The target is a four-helix-bundle protein of the PA2169 family from Candidatus Manganitrophaceae, and the starting design was an 88-residue helical minibinder.

Target sequence: MEYKGAIMRDDEIVEALNDLIETDHNAIGAYNTAIDGLDKHPTLRDSFITFRGDHERHVRELSPFVRQYGGDPEKKPGGMGVLQKGWTAVSKLGGADAILSAMVSNEESAVSAYEAGATKNFPPDILQYVQRGLQDERKHLAYCKSEYERLKKAA

Starting binder: MTREEREERVAKLFFKALRKDIKEKTGITDPKDAALEVNEFMDYFMFKAPESAEEYNDLLDDPDVTEEQVAAFVRKKYKKFLEWRAKQ

Modelled complex:
């Protein structure tokens, strides 16, 4: 019996998963900072707490696969993630709509990362989690865009 | 200074320099308008200027990076952003 199709090497799987995990760590840091700025917007704050939880779950779900394929899962944001967290802190000075504007950009980046991951030839069990994560990021982005437009209209 | 400490320091210096450049180049002083300008620049810098990550990491890789180097880098990138935005 012959199987046809390209499969990723172990090192390619590790690298691609760690790119996604780093994206999630960066997002967690940005959400922590954004949440601190939303005391006066409890519904929005609660939604962001949920979205942070989704990014944390992505890290938990993908990390075992990294280890299975012989890698070490990313454990923290990269240097651009630290800059991204600082950006969100500055956005707090502009209130909830500035925070939302920054998070739209951040979730556009997360969607882009997960879209790139979903085009890769991962084993089916990994791809299932990548596709679910992509669905989560698209929901986060849509929410941030919708809330940004709503707050802009109310100004 | 650890790499992580340098990352935090450089990020602080980055935004210090950026706020100064925004005031100087645009005259924006209102905190909300300044934050929105920061958002437009950061969207460009992080996600639409493909060389930014490599250049920023080069700053982080230099254990002797100075405030003046960070300020010069930010001034260059903010000028490029203004040129890019003028063409949109």
């Amino acid at each position: 019996m012959e199987y046809k199709g390209a499969i990723m090497r172990d090192d390619e799987i590790v690298e691609a998963l760690n790119d996604l995990i780093e994206t999630d760590h960066n997002a967690i840091g940005a959400y922590n900072t954004a949440i601190d700025g939303l005391d006066k917007h409890p519904t929005l704050r609660d939604s962001f707490i949920t979205f942070r939880g989704d990014h944390e779950r992505h890290v938990r779900e993908l990390s075992p696969f990294v280890r299975q394929y012989g890698g070490d899962p990313e454990k923290k944001p990269g240097g651009m993630g630290v800059l991204q967290k600082g950006w969100t802190a500055v956005s707090k000075l502009g209130g909830a709509d500035a925070i939302l504007s920054a998070m739209v950009s951040n979730e556009e980046s997360a969607v882009s990362a997960y879209e790139a991951g979903a085009t890769k030839n991962f084993p089916p069990d990994i791809l299932q989690y990548v596709q679910r994560g992509l669905q989560d990021e698209r929901k986060h982005l849509a929410y941030c865009k919708s809330e940004y437009e709503r707050l802009k209209k109310a100004a | 200074m650890t790499r992580e400490e340098r990352e935090e320091r450089v990020a602080k210096l980055f935004f210090k320099a950026l706020r100064k450049d925004i005031k100087e180049k645009t005259g924006i002083t209102d905190p909300k308008d300044a934050a929105l300008e920061v958002n437009e620049f950061m969207d460009y810098f992080m996600f639409k200027a493909p060389e930014s990550a490599e250049e920023y990491n080069d700053l982080l890789d230099d254990p002797d990076v100075t405030e003046e180097q960070v300020a010069a880098f930010v001034r260059k990138k903010y000028k490029k952003f203004l040129e890019w935005r003028a063409k949109q």

The site lies mainly on two helical stretches of the target, G79 to G94 and D97 to S109. It combines nonpolar residues (M80, L83, W87, V90) with serines and charged side chains. All structures and effects on binding described here were computed, not measured. Each mutant was built on the current lead, initially the starting design, and compared with it.

## Mutant 1: N39P and Y56W

Binder N39, in helix 2, hydrogen-bonded to target W87, S91 and the A98 backbone, while Y56, in helix 3, lay against target M80 and L83. The pair was disfavored by the calculation. W56 gained a hydrogen bond to the target's G79 backbone, but P39 only grazed the surface. Proline removes the amide side chain and tends to distort helices, making it the likelier culprit.

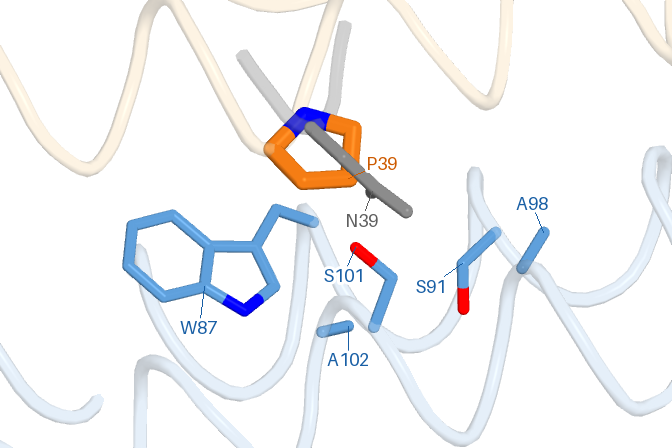
N39P near target W87, S91 and A98, with the old side chain gray, the new one orange and target residues blue. Throughout, dashed lines are the polar contacts of just the one model drawn; the description keeps to bonds found in a majority of the models.

## Mutant 2: F15A and A35S

Binder F15, in helix 1, covered target L83, G86, W87 and V90; A35, in helix 2, only brushed the region around V90 and G94. Together, the mutations were expected to reduce affinity. S35 hydrogen-bonded to the backbone of those two target residues, but A15 made no lasting contact. The new bonds probably could not repay the loss of a large nonpolar ring.

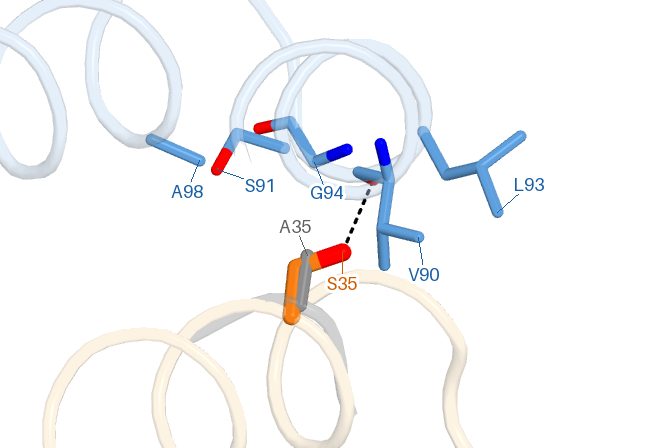
A35S beside target V90, S91 and G94.

## Mutant 3: D43Q

Binder D43, in helix 2, hydrogen-bonded to target S105 but sat near the like charge of E108. The calculation disfavored glutamine. Q43 touched target W87 and bonded to S101 instead, and binder E4 and K32 lost their salt bridges to target K76 and D97. Relief from repulsion apparently did not offset these changes.

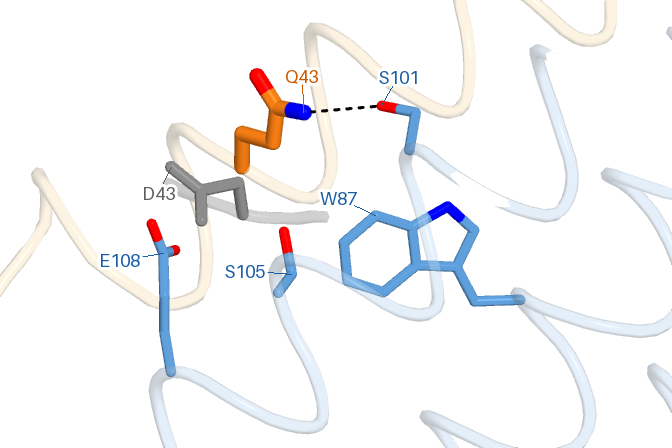
D43Q with target W87, S101, S105 and E108.

## Mutant 4: N39M

This mutation replaced the binder amide that bonded to target W87, S91 and A98 with a flexible, nonpolar chain. It was expected to reduce affinity sharply. M39 rested against target W87, V90 and S91 without hydrogen bonding, suggesting that nonpolar contact is a poor substitute here.

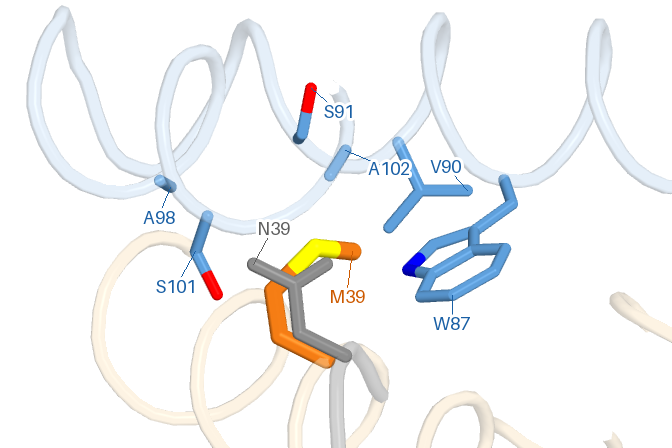
N39M among target W87, V90, S91 and A98.

## Mutant 5: F15W and A35V

Binder F15, over the target's L83 to V90 patch, and the lightly engaged A35 were both enlarged. This combination was disfavored by the calculation. W15 kept the same partners and V35 met target V90 and L93, but helix 1 lost contacts elsewhere, including the salt bridge from binder E8 to target K85. Extra bulk at either position may have nudged the helix away.

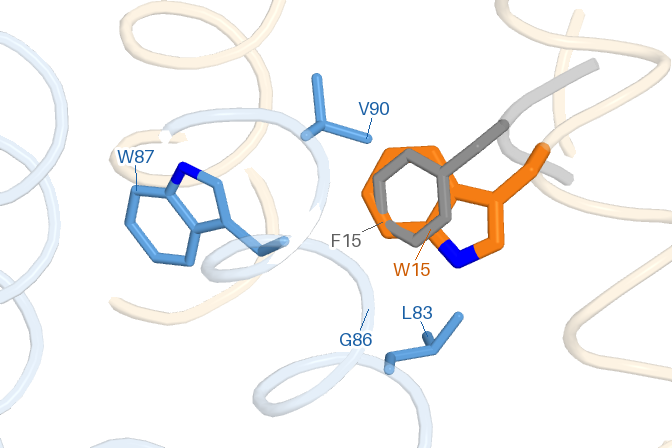
F15W over target L83, G86, W87 and V90.

## Mutant 6: N39H

Histidine offered a polar ring in place of the binder amide linked to target W87, S91 and A98. The calculation strongly disfavored it. H39 touched target W87 and bonded to the S101 backbone, but reproduced none of the original hydrogen bonds. Asparagine's size and geometry therefore seemed to matter along with its polarity.

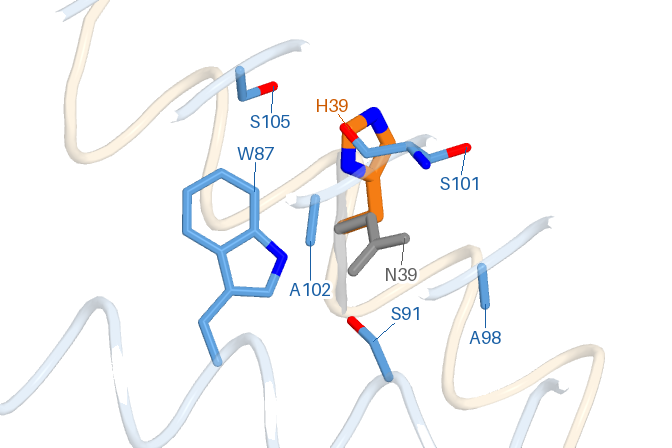
N39H near target W87, S91, A98 and S101.

## Mutant 7: D43L

Leucine removed both the charge of binder D43, near target E108, and its ability to bond to S105. The mutant was expected to reduce affinity. L43 leaned on target W87, and the salt bridges to K76 and D97 again disappeared. Nonpolar contact seemingly could not replace the polar link.

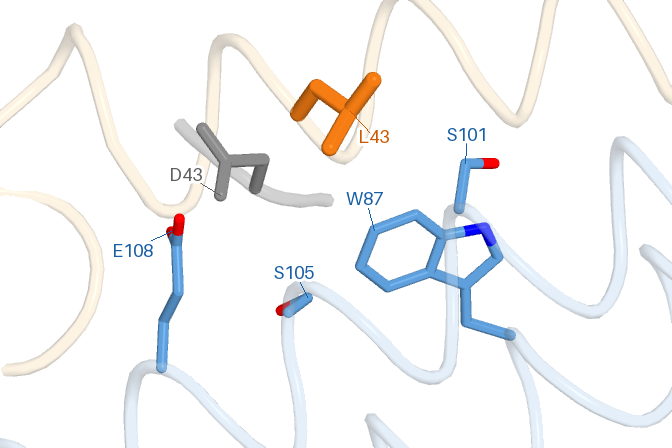
D43L with target W87, S105 and E108.

## Mutant 8: D43N

Asparagine neutralized binder D43, the partner of target S105, with almost no change in size. It was disfavored by the calculation. Like glutamine, N43 turned to target W87 and S101. All three replacements had abandoned S105, suggesting that this bond was worth the nearby repulsion.

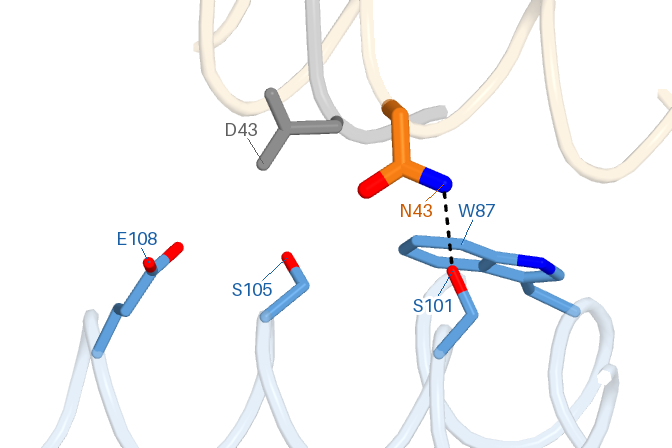
D43N with target W87, S101 and S105.

## Mutant 9: L36F and A53Q

Binder L36, in helix 2, touched target A98, and A53, in helix 3, touched M80. The pair was expected to enhance affinity and became the current lead. F36 spread across target D97, A98, S101 and Y148, while Q53 stayed with M80. Binder K32 gained a hydrogen bond to the target's G94 backbone, although N39 lost its bond to S91. The ring's wider reach is a plausible explanation, but neither mutation was tested alone.

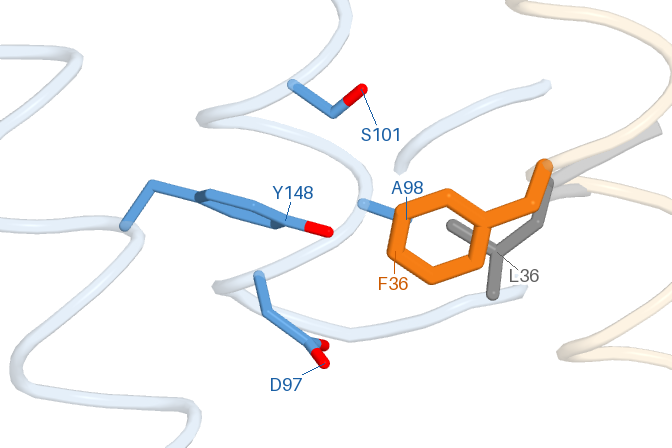
L36F beside target D97, A98, S101 and Y148.

## Mutant 10: N39F and D43F

In the current lead, binder N39 bonded to target W87 and A98, and D43 to S105. Replacing both with phenylalanine was heavily disfavored by the calculation. The binder could not be placed reliably on the target, so no new contacts could be assigned. Losing both polar anchors while adding bulk probably spoiled the fit.

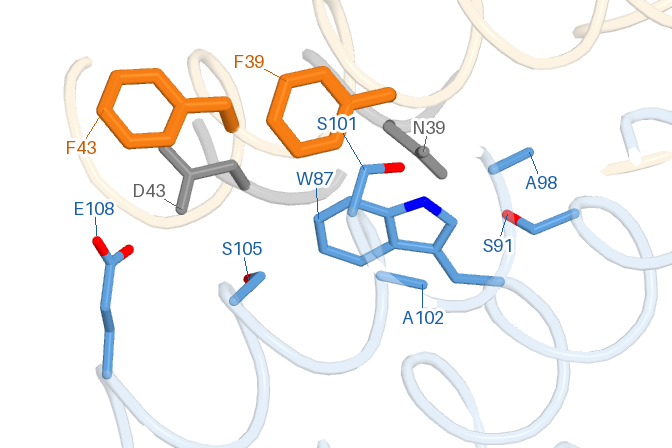
N39F and D43F with target W87, A98 and S105.

## Mutant 11: M42L

Binder M42, in helix 2, spanned target L83 and W87. Leucine was expected to reduce affinity. L42 retained W87 but lost L83, and binder E7 and A11 lost contact with target V82 and L83. The shorter, branched side chain may have been unable to follow methionine's path.

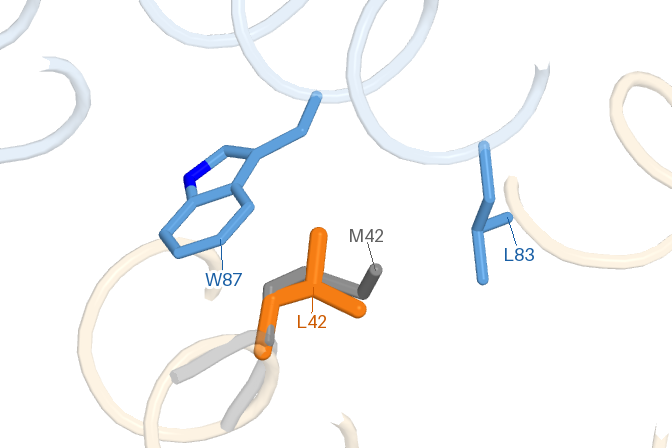
M42L beside target L83 and W87.

## Mutant 12: R9L and K32R

Binder R9, in helix 1, had no persistent target partner; K32, in helix 2, bonded to the target's G94 backbone and formed a salt bridge with D97. The calculation was essentially indifferent to the pair, and the current lead stayed. L9 remained out of contact, while R32 preserved lysine's interactions, consistent with their shared positive charge.

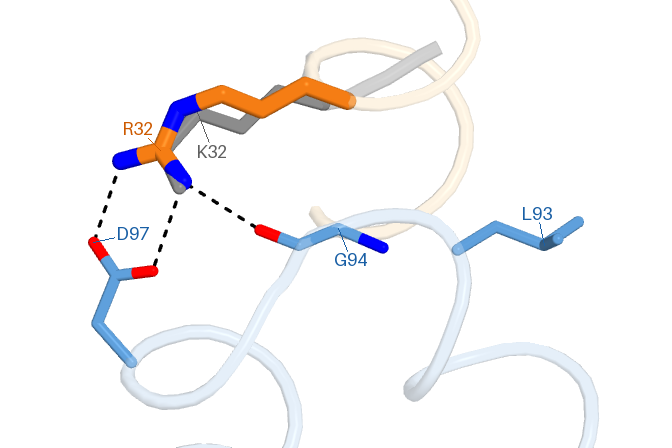
K32R near target G94 and D97.

## Mutant 13: K32Q and M42Y

These mutations neutralized binder K32, which paired with target D97, and put a ring in place of M42, which touched L83 and W87. The calculation disfavored the result. Q32 kept the G94 bond but lost the salt bridge. Y42 hydrogen-bonded to target Q84 and N106 but left L83, and binder E7 and A11 lost the same contacts as with M42L. Either mutation could have been responsible.

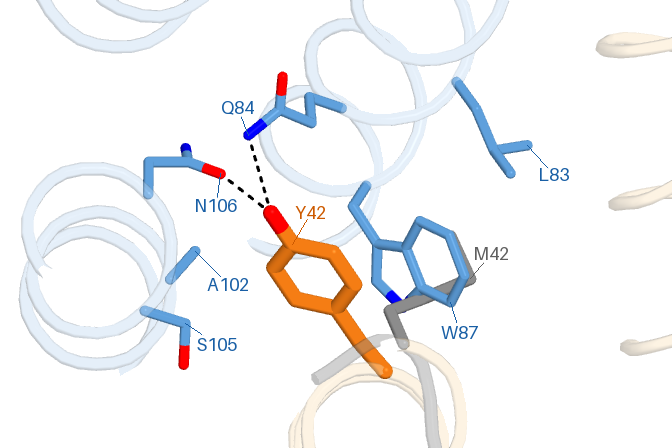
M42Y among target L83, Q84, W87 and N106.

## Mutant 14: K32R

Here binder K32, the partner of target G94 and D97, became arginine on its own. Affinity was expected to stay about the same, and the mutation was not carried forward. R32 again kept both partners, suggesting that either basic residue serves and that R9L had contributed little.

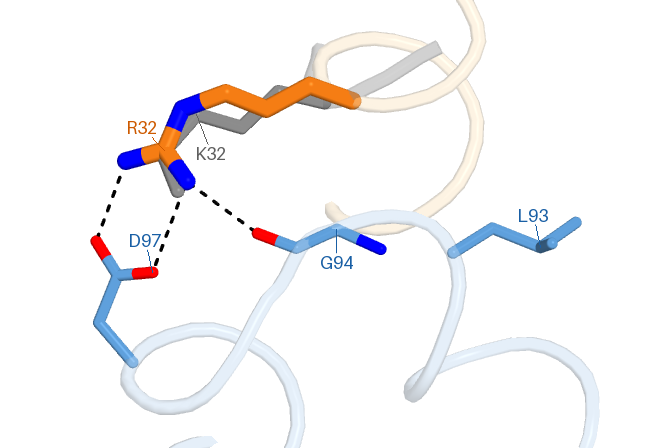
K32R with target L93, G94 and D97.

## Mutant 15: F47H

Binder F47, in helix 2, lay against target W87, S105, N106 and S109 in the starting design. Histidine was favored by the calculation and joined the current lead. H47 hydrogen-bonded to both the side chain and backbone of target S105 and touched E108 and S109. A polar ring probably suits this serine-rich edge better, even though binder M46 lost contact with target W87 and F36 with S101.

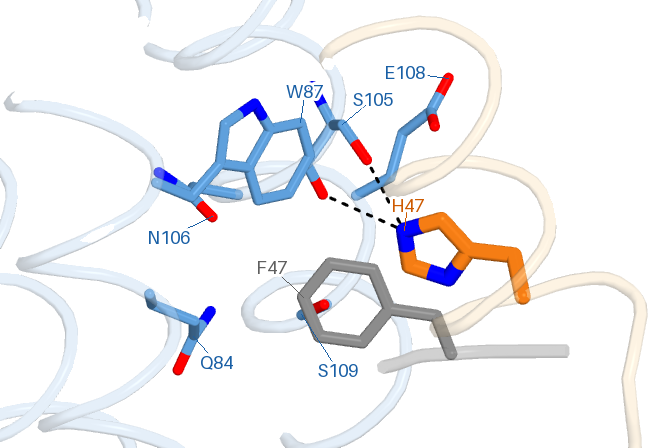
F47H near target S105, E108 and S109.

## What the target wants from a binder

The best design combined L36F, A53Q and F47H. The calculation strongly favored it over the starting design and placed its interface with confidence.

Final binder: MTREEREERVAKLFFKALRKDIKEKTGITDPKDAAFEVNEFMDYFMHKAPESQEEYNDLLDDPDVTEEQVAAFVRKKYKKFLEWRAKQ

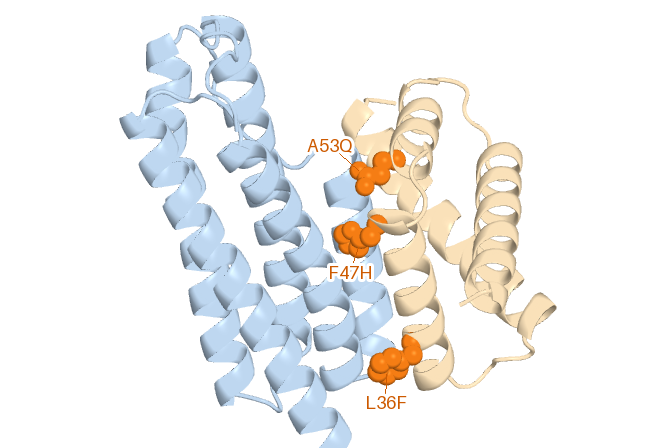
The final complex, with the target pale blue, the binder pale orange and the side chains that differ from the start as orange spheres.

The predictions favor nonpolar cover over target M80, L83, W87 and V90, supplied chiefly by binder F15 and M42 with support from F14, V38, F45, M46 and Y56. Around it, they favor precisely placed polar groups: binder N39 for target W87 and the A98 backbone, and D43 and H47 for target S105. Lysine or arginine suits binder position 32, opposite target D97. Phenylalanine at binder position 36 reaches target Y148, though its predicted benefit was seen only together with Q53.

The predictions argue against replacing binder N39, even with a polar ring, against neutralizing D43 merely because target E108 is close, and against shortening M42. Shrinking or enlarging F15 was also disfavored, although both changes came with a mutation at position 35. Throughout, new contacts were not enough on their own: several mutants gained hydrogen bonds while giving up established interactions, and were still expected to reduce affinity.